# A nanobody against the helical face of GemA

A lysine sits near the end of a helix in GemA, a regulatory protein from Clostridiaceae. It offers a binder a charged tip, a long nonpolar stem and a backbone open to hydrogen bonding. The structures here are all predictions, and every binding outcome is computed from them rather than measured.

Target sequence: MMKMNKLSSGQIKKIYASAKELQLDNDLLHTFIFNIVGREHISELTSYEANQVIDELEYKKTGVRKQPYRSNMATDDQIYKIHALERELGWSDNPKRLKGFMRKYCKTDNEKWLTFDKASNLIEALKKVIAREERKVAAQN

Starting nanobody: EVQLVESGGGLVQTGDSLRLSCAASGSDLGDYLAAWFRQAPGKQRELVARVNVDGTTTYADFAKVRFTISRDTAKQTVYLQMSSLRPEDTAVYYCAVIVRRGGYWGQGTQVTVSS

Predicted complex (target, then binder):
Amino acid sequence: MMKMNKLSSGQIKKIYASAKELQLDNDLLHTFIFNIVGREHISELTSYEANQVIDELEYKKTGVRKQPYRSNMATDDQIYKIHALERELGWSDNPKRLKGFMRKYCKTDNEKWLTFDKASNLIEALKKVIAREERKVAAQN
Amino acid sequence: EVQLVESGGGLVQTGDSLRLSCAASGSDLGDYLAAWFRQAPGKQRELVARVNVDGTTTYADFAKVRFTISRDTAKQTVYLQMSSLRPEDTAVYYCAVIVRRGGYWGQGTQVTVSS
Repeated sequence: MMKMNKLSSGQIKKIYASAKELQLDNDLLHTFIFNIVGREHISELTSYEANQVIDELEYKKTGVRKQPYRSNMATDDQIYKIHALERELGWSDNPKRLKGFMRKYCKTDNEKWLTFDKASNLIEALKKVIAREERKVAAQN
Repeated sequence: EVQLVESGGGLVQTGDSLRLSCAASGSDLGDYLAAWFRQAPGKQRELVARVNVDGTTTYADFAKVRFTISRDTAKQTVYLQMSSLRPEDTAVYYCAVIVRRGGYWGQGTQVTVSS
């Protein structure tokens, strides 16, 4: 296993302080952590995993998420919509067009690793390209 | 406020089955995770099983084969099906949930398994 950054003492303190506010004793805190990151023990958390736990605890305290979306990855509906827009643009005959656009705006050409936010932005960008192409056709007439 | 009411405990014989129920009353839980714990006299409370928000289940080693946690989210009820009960399963069984506002415990239900 590659070395990952361990959780810090500050992260540990935040987790326990938030658990106390939420009336999560040690048994329930460990159950909560397992639900989020799949680790049985706090000492096993990476710094990244500890931030995920902290963010979920904060959501339970405030009802407000730091990020407006729930999943890290694009949904099947977003992927379907991206390819529908690709077809509407006439790009389906050369898949390098979409891949190049994705690489420029999303820093990936693999749709399976496209995040939810990046897929949403890509969809809006493709719609704008469609609108621009429609204006170009209209101006030629 | 959330109140949890366990039921289904009792005195049974070695080899019997029991189903424990844990019903939430008072308010809509929303998304929640649930767990069963048990505590035998003189011992520390220990996890039996948990069901995560997404429905994924996890069991303590002693429970993996003989016990099944499930839930009915529409009824806000959590179940523990216990089979092939043994005297060492004798304990007070507690349900617990974690909801948006925090964690809540039931009062417990006694399970006693005679030889």

Numbering is sequential along each chain, without an antibody scheme. That lysine is target K60, near a hydrophobic patch formed by L24, L28 and F32. Binder I98 rests on this patch, while framework R45 forms salt bridges with target D25 and D27. Changes are always made to the binder, and each variant is compared with the baseline, the best design so far.

## The helical face

On a first look, N52G with G102I is predicted to hurt binding badly. No reliable pose emerges. In the baseline, binder N52 lies against target N35, and G102 grazes target L22 and L24. Glycine removes the first side chain, while isoleucine may crowd or stiffen CDR3, but either change could be responsible.

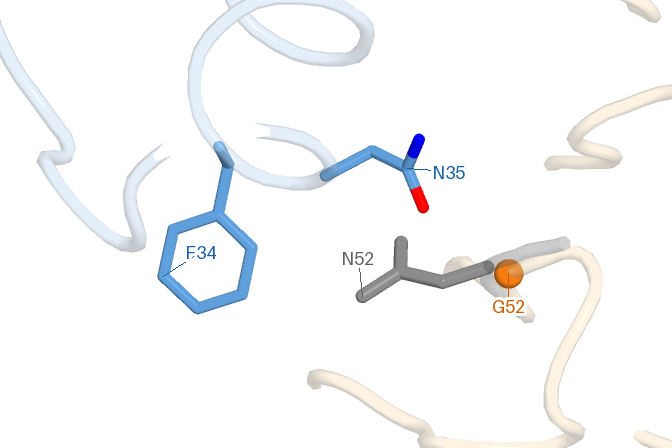
N52G on the earlier pose near target F34 and N35, with old side chains gray, new ones orange and target residues blue. Here and below, any dashes link polar atoms that lie close in one sampled model; only those that persist from model to model count as bonds in the text.

The L33A and I98V variant is expected to associate far less readily than the baseline. It too cannot be placed with confidence. Binder L33 covers target T31, F32 and N35, and I98 reaches target L24, L28, F32 and K60. Shortening both probably leaves the hydrophobic face poorly filled.

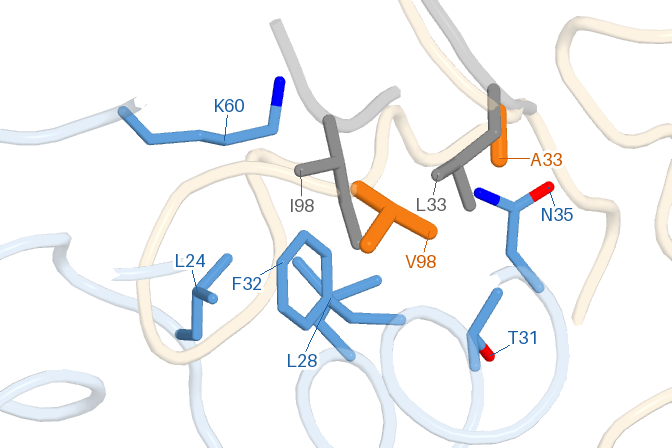
L33A and I98V on the earlier pose, with target L24, L28, T31, F32, N35 and K60.

## The CDR2 turn and its flanks

The D54Y variant is modelled to engage the target more strongly than the baseline. The aspartate has no consistent partner, whereas the tyrosine lies against target K99, outside the main patch. An aromatic ring suits a lysine's nonpolar stem, which may outweigh binder N52 leaving target N35 and I98 leaving target K60. D54Y is carried forward.

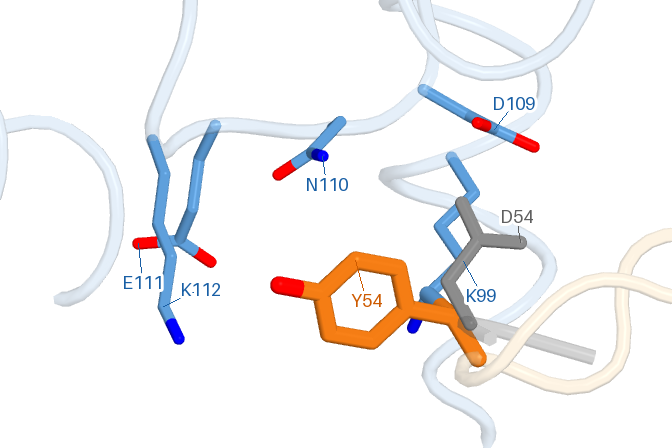
D54Y near target K99 and D109 to K112, with the old binder laid onto the new pose.

Introduced together, Y54L and G102L are a large predicted setback. The pose becomes uncertain. The ring against target K99 is gone, and a bulky residue again replaces the CDR3 glycine beside target L22 and L24. Crowding there is plausible, though the changes cannot be separated.

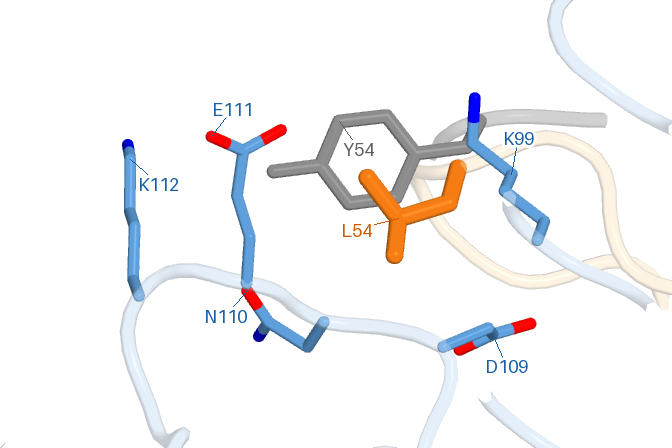
Y54L on the earlier pose, near target K99 and D109 to K112.

As I read the prediction, R50S with T58S is a gain for binding. Binder R50 lies across target T31 and F34 and forms a salt bridge with E40; the serine instead hydrogen bonds to target N35. Binder S58 keeps the threonine's contact with target F34. Smaller side chains may let the nanobody settle differently: the pose shifts, and binder D31 now hydrogen bonds to target Y59 and, through a backbone bond, to K60, while V99 loses its bond to that lysine. Both serines join the baseline.

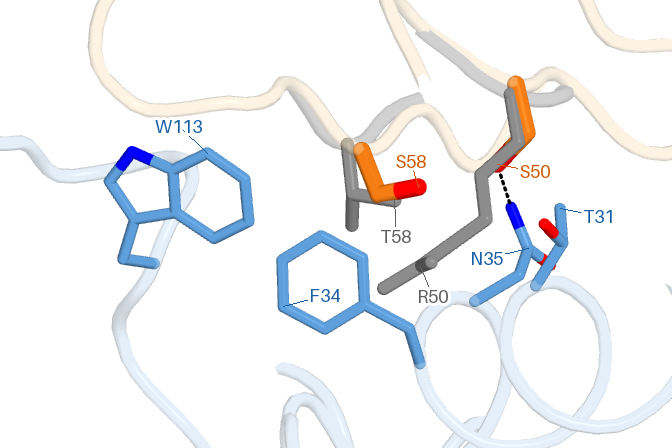
R50S and T58S near target T31, F34 and N35, with the old binder laid onto the new pose.

## CDR3 and the neighbouring loops

The binder with N52L, Y59I, R100Q and G103L is a far weaker predicted hit than the baseline. No dependable complex forms. Leucine cannot reproduce the hydrogen bonds from binder N52 to target N35 and Y69, and glutamine shortens the side chain that reaches the backbone of target T62. Binder Y59 and G103 make only glancing contacts, so the cause remains open.

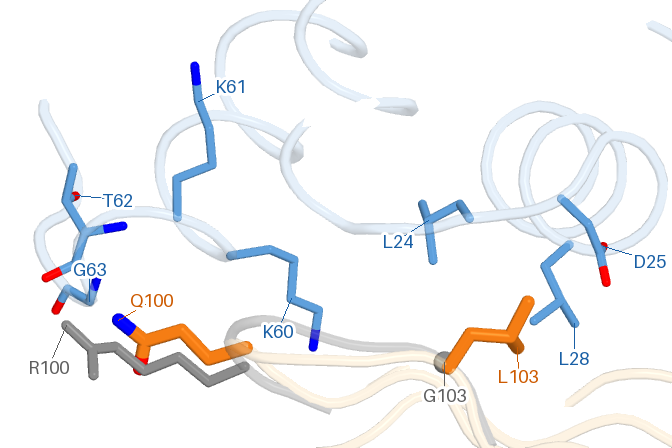
R100Q and G103L on the earlier pose, with target L24, D25, L28 and K60 to G63.

At a glance, D31W, I98L, R100Q and R101L together seem very harmful to predicted binding. In a shifted pose, binder W31 loses the aspartate's bonds to target Y59 and K60, and L98 no longer reaches target L28. Binder Q100 only brushes target K60, and L101 loses the arginine's bonds to the backbone of target K60 and K61. New contacts from binder Y32 apparently cannot compensate.

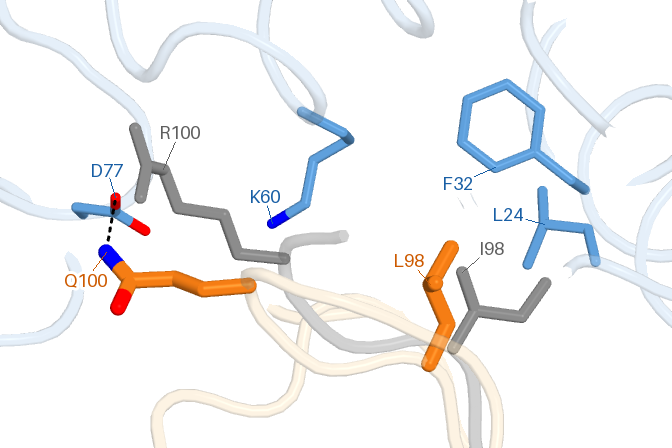
I98L and R100Q near target L24, F32 and K60, with the old binder laid onto the new pose.

With R100W alone, the complex is expected to form far less readily. The arginine hydrogen bonds to the backbone of target T62 and lies against G63; the tryptophan rests on target K60 instead. The pose moves, breaking hydrogen bonds from binder D31, N52 and T56. The large indole may be hard to fit without displacing the other loops.

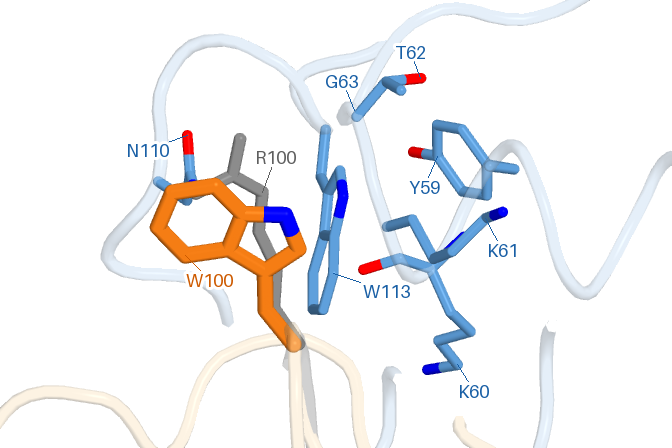
R100W near target Y59 to G63, with the old binder laid onto the new pose.

## CDR2 beside target N35

The N52Y and Y59Q variant is modelled to engage about as strongly as the baseline. Binder Y52 trades the asparagine's hydrogen bonds for one to target E56 and spreads over target F32, N35, I36, K60 and Y69, while Q59 has no regular partner. As the pose shifts, binder L47 leaves target F34 and T56 loses its backbone bond to target N35. Gains and losses may cancel, and the baseline stays.

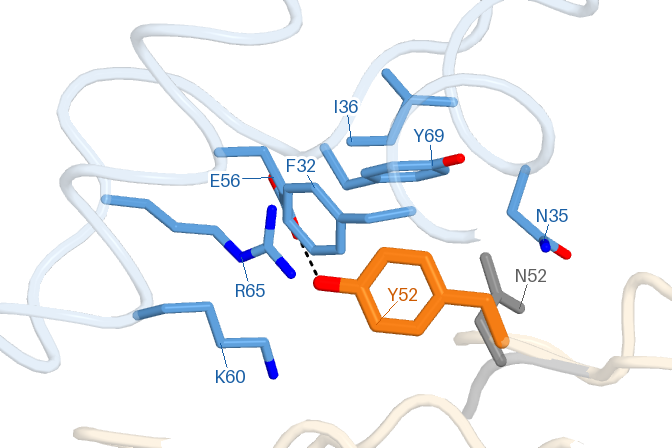
N52Y with target F32, N35, I36, E56, K60 and Y69.

Introduced into this binder, T56F is a predicted setback. The phenylalanine keeps the backbone bond to target N35 and adds packing against target N35, N110 and W113, but binder N52 loses its bond to target Y69. That loss may matter; extra contact alone does not ensure a better fit.

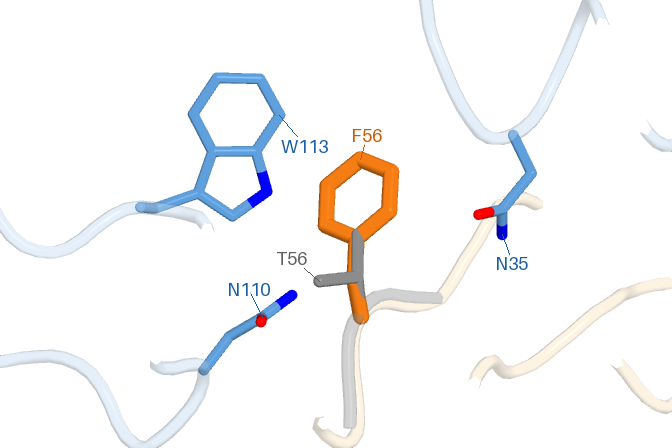
T56F near target N35, N110 and W113, with the old binder laid onto the new pose.

## The CDR3 tip and the outer rim

To my eye, Y32N, A96S, R100H and G102A add up to a large predicted loss. Binder N32 gains a hydrogen bond to target K60, but H100 loses the bond to target T62 and only skims Y59, K60 and G63. Binder S96 and A102 remain marginal. The shifted pose also breaks the bonds from binder D31 to target Y59 and from binder N52 to target Y69, plausibly costing more than it gains.

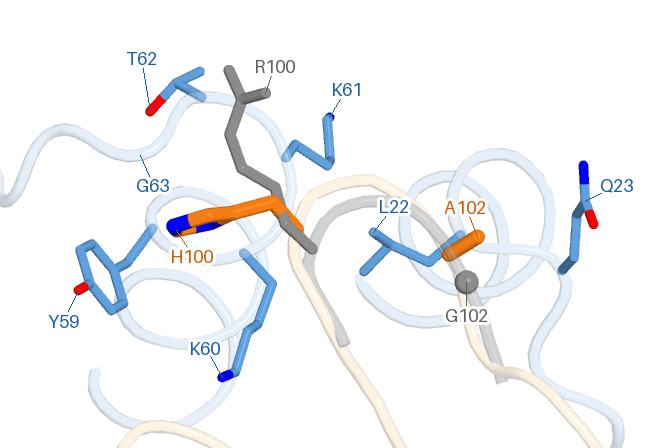
R100H and G102A with target L22, Q23 and Y59 to G63.

The binder with D31N, T56F, R100F and R101Y is a stronger predicted hit than the baseline. Binder F100 packs against target Y59, K60 and G63. Binder Y101 keeps the backbone-to-backbone bond with target K60 and lies along K61 and T62. Replacing arginines with rings beside these lysines may both add packing and ease charge repulsion.

The pose shifts, and binder G103 bonds to the backbone of target L22. Binder N31 retains the backbone bond to target K60 but loses target Y59, while F56 now hardly meets target N35. All four changes are carried forward, with the credit unassigned.

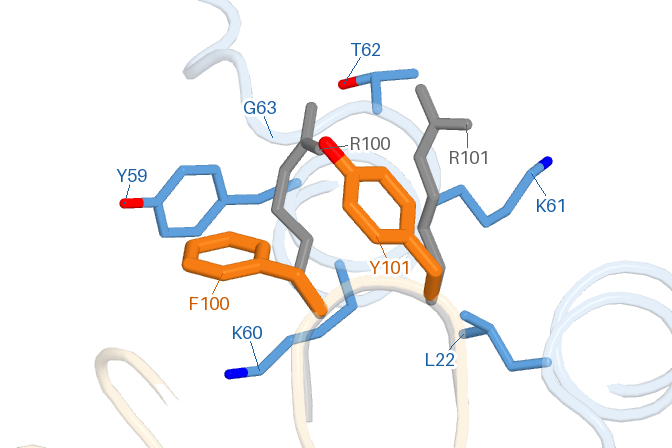
R100F and R101Y near target L22 and Y59 to G63, with the old binder laid onto the new pose.

A quick look at Y101E suggests severe harm to predicted binding. The glutamate loses both the backbone bond to target K60 and the packing on K61 and T62, and binder F100 trades target Y59 for T62. A negative charge might seem suited to these lysines, yet no salt bridge appears. The ring probably helps seat the loop.

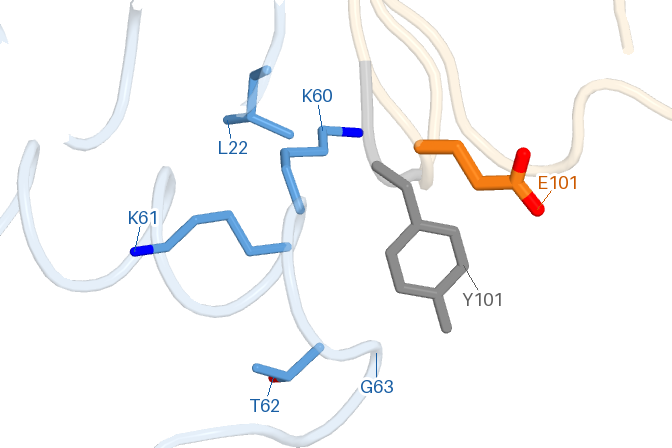
Y101E with target L22 and K60 to G63.

The G30S variant is expected to associate about as readily as the baseline. Neither residue makes lasting contact with the target, which fits a position outside the interface. Binder Y101 picks up target G63 without evident benefit, and G30 stays.

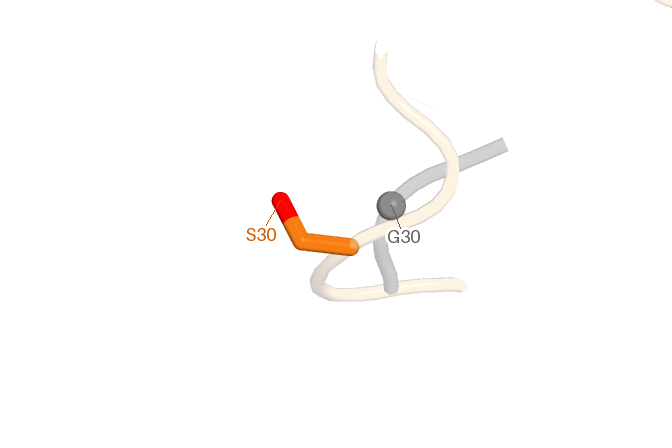
G30S, with no target residue close enough to be drawn.

The F56S variant is modelled to engage about as strongly as the baseline. The ring only grazes target N35, and the serine has no steady partner. F56 is retained, but it appears to contribute little in this pose.

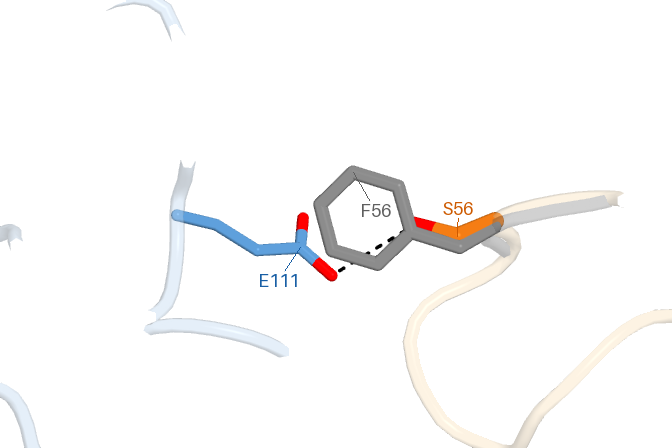
F56S near target E111, with the old binder laid onto the new pose.

Introduced together, Y54D and Y101R are a predicted setback. Both restore starting residues. Binder Y54 by now merely brushes target R65, and the aspartate finds no partner. Binder R101 keeps the backbone bond to target K60 but loses the packing on K61 and T62. That lost packing is a likely cause, although position 54 may contribute.

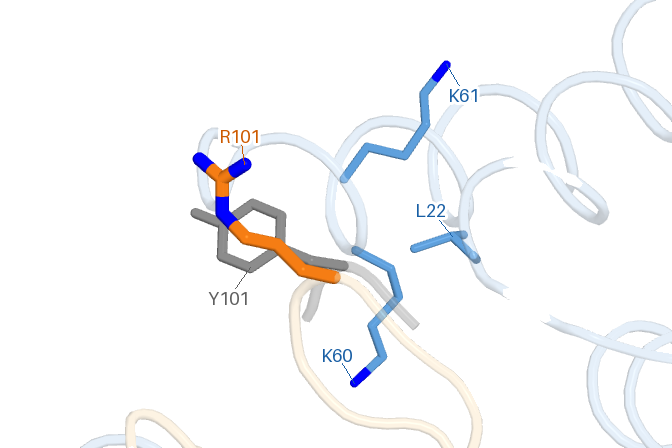
Y101R near target L22, K60 and K61, with the old binder laid onto the new pose.

As I see the prediction, Y101W with G103L is a large loss. No trustworthy pose is found. Both positions form backbone bonds in the baseline, binder Y101 with target K60 and G103 with target L22, and added bulk at either could disturb them.

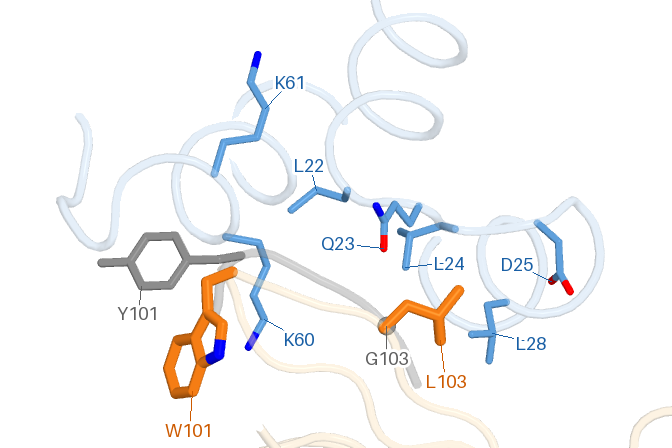
Y101W and G103L on the earlier pose, with target L22 to D25, L28, K60 and K61.

## The whole interface

The best design carries D31N, R50S, D54Y, T56F, T58S, R100F and R101Y. It has a confidently modelled interface and is predicted to bind far better than the start.

Final nanobody: EVQLVESGGGLVQTGDSLRLSCAASGSDLGNYLAAWFRQAPGKQRELVASVNVYGFTSYADFAKVRFTISRDTAKQTVYLQMSSLRPEDTAVYYCAVIVFYGGYWGQGTQVTVSS

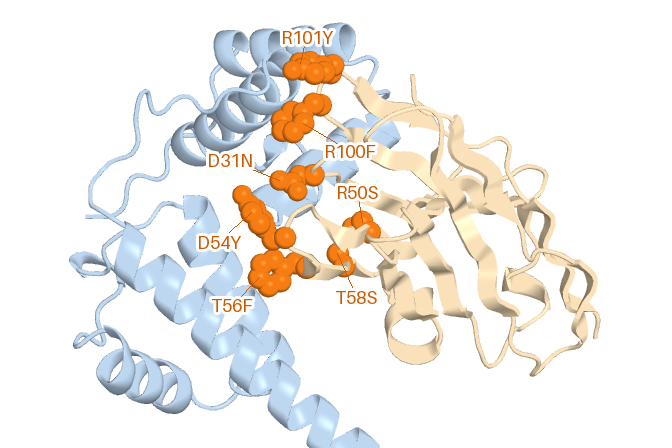
The final complex, with the target pale blue, the binder pale orange and side chains that differ from the start as orange spheres.

The predictions favor a hydrophobic centre, with binder I98 on target L24, L28 and F32 and binder L33 nearby on target N35. The unchanged framework supports it: F37 and W105 cover target D27 and L28, and R45 pairs with target D25 and D27. Beside target F34 and N35, small polar residues at binder 50 and 58 are favored as a pair. Tyrosine at binder 54 is preferred to aspartate, though its final contacts do not explain why.

Along target Y59 to G63, the predictions favor single aromatic rings, binder F100 and Y101, with backbone bonds to target K60 from binder 31 and 101. They disfavor tryptophan at 100, glutamate at 101, and shrinking 33 and 98 together. Glycine is the safest choice at binder 102 and 103, since every variant enlarging either fares much worse, although always alongside other changes.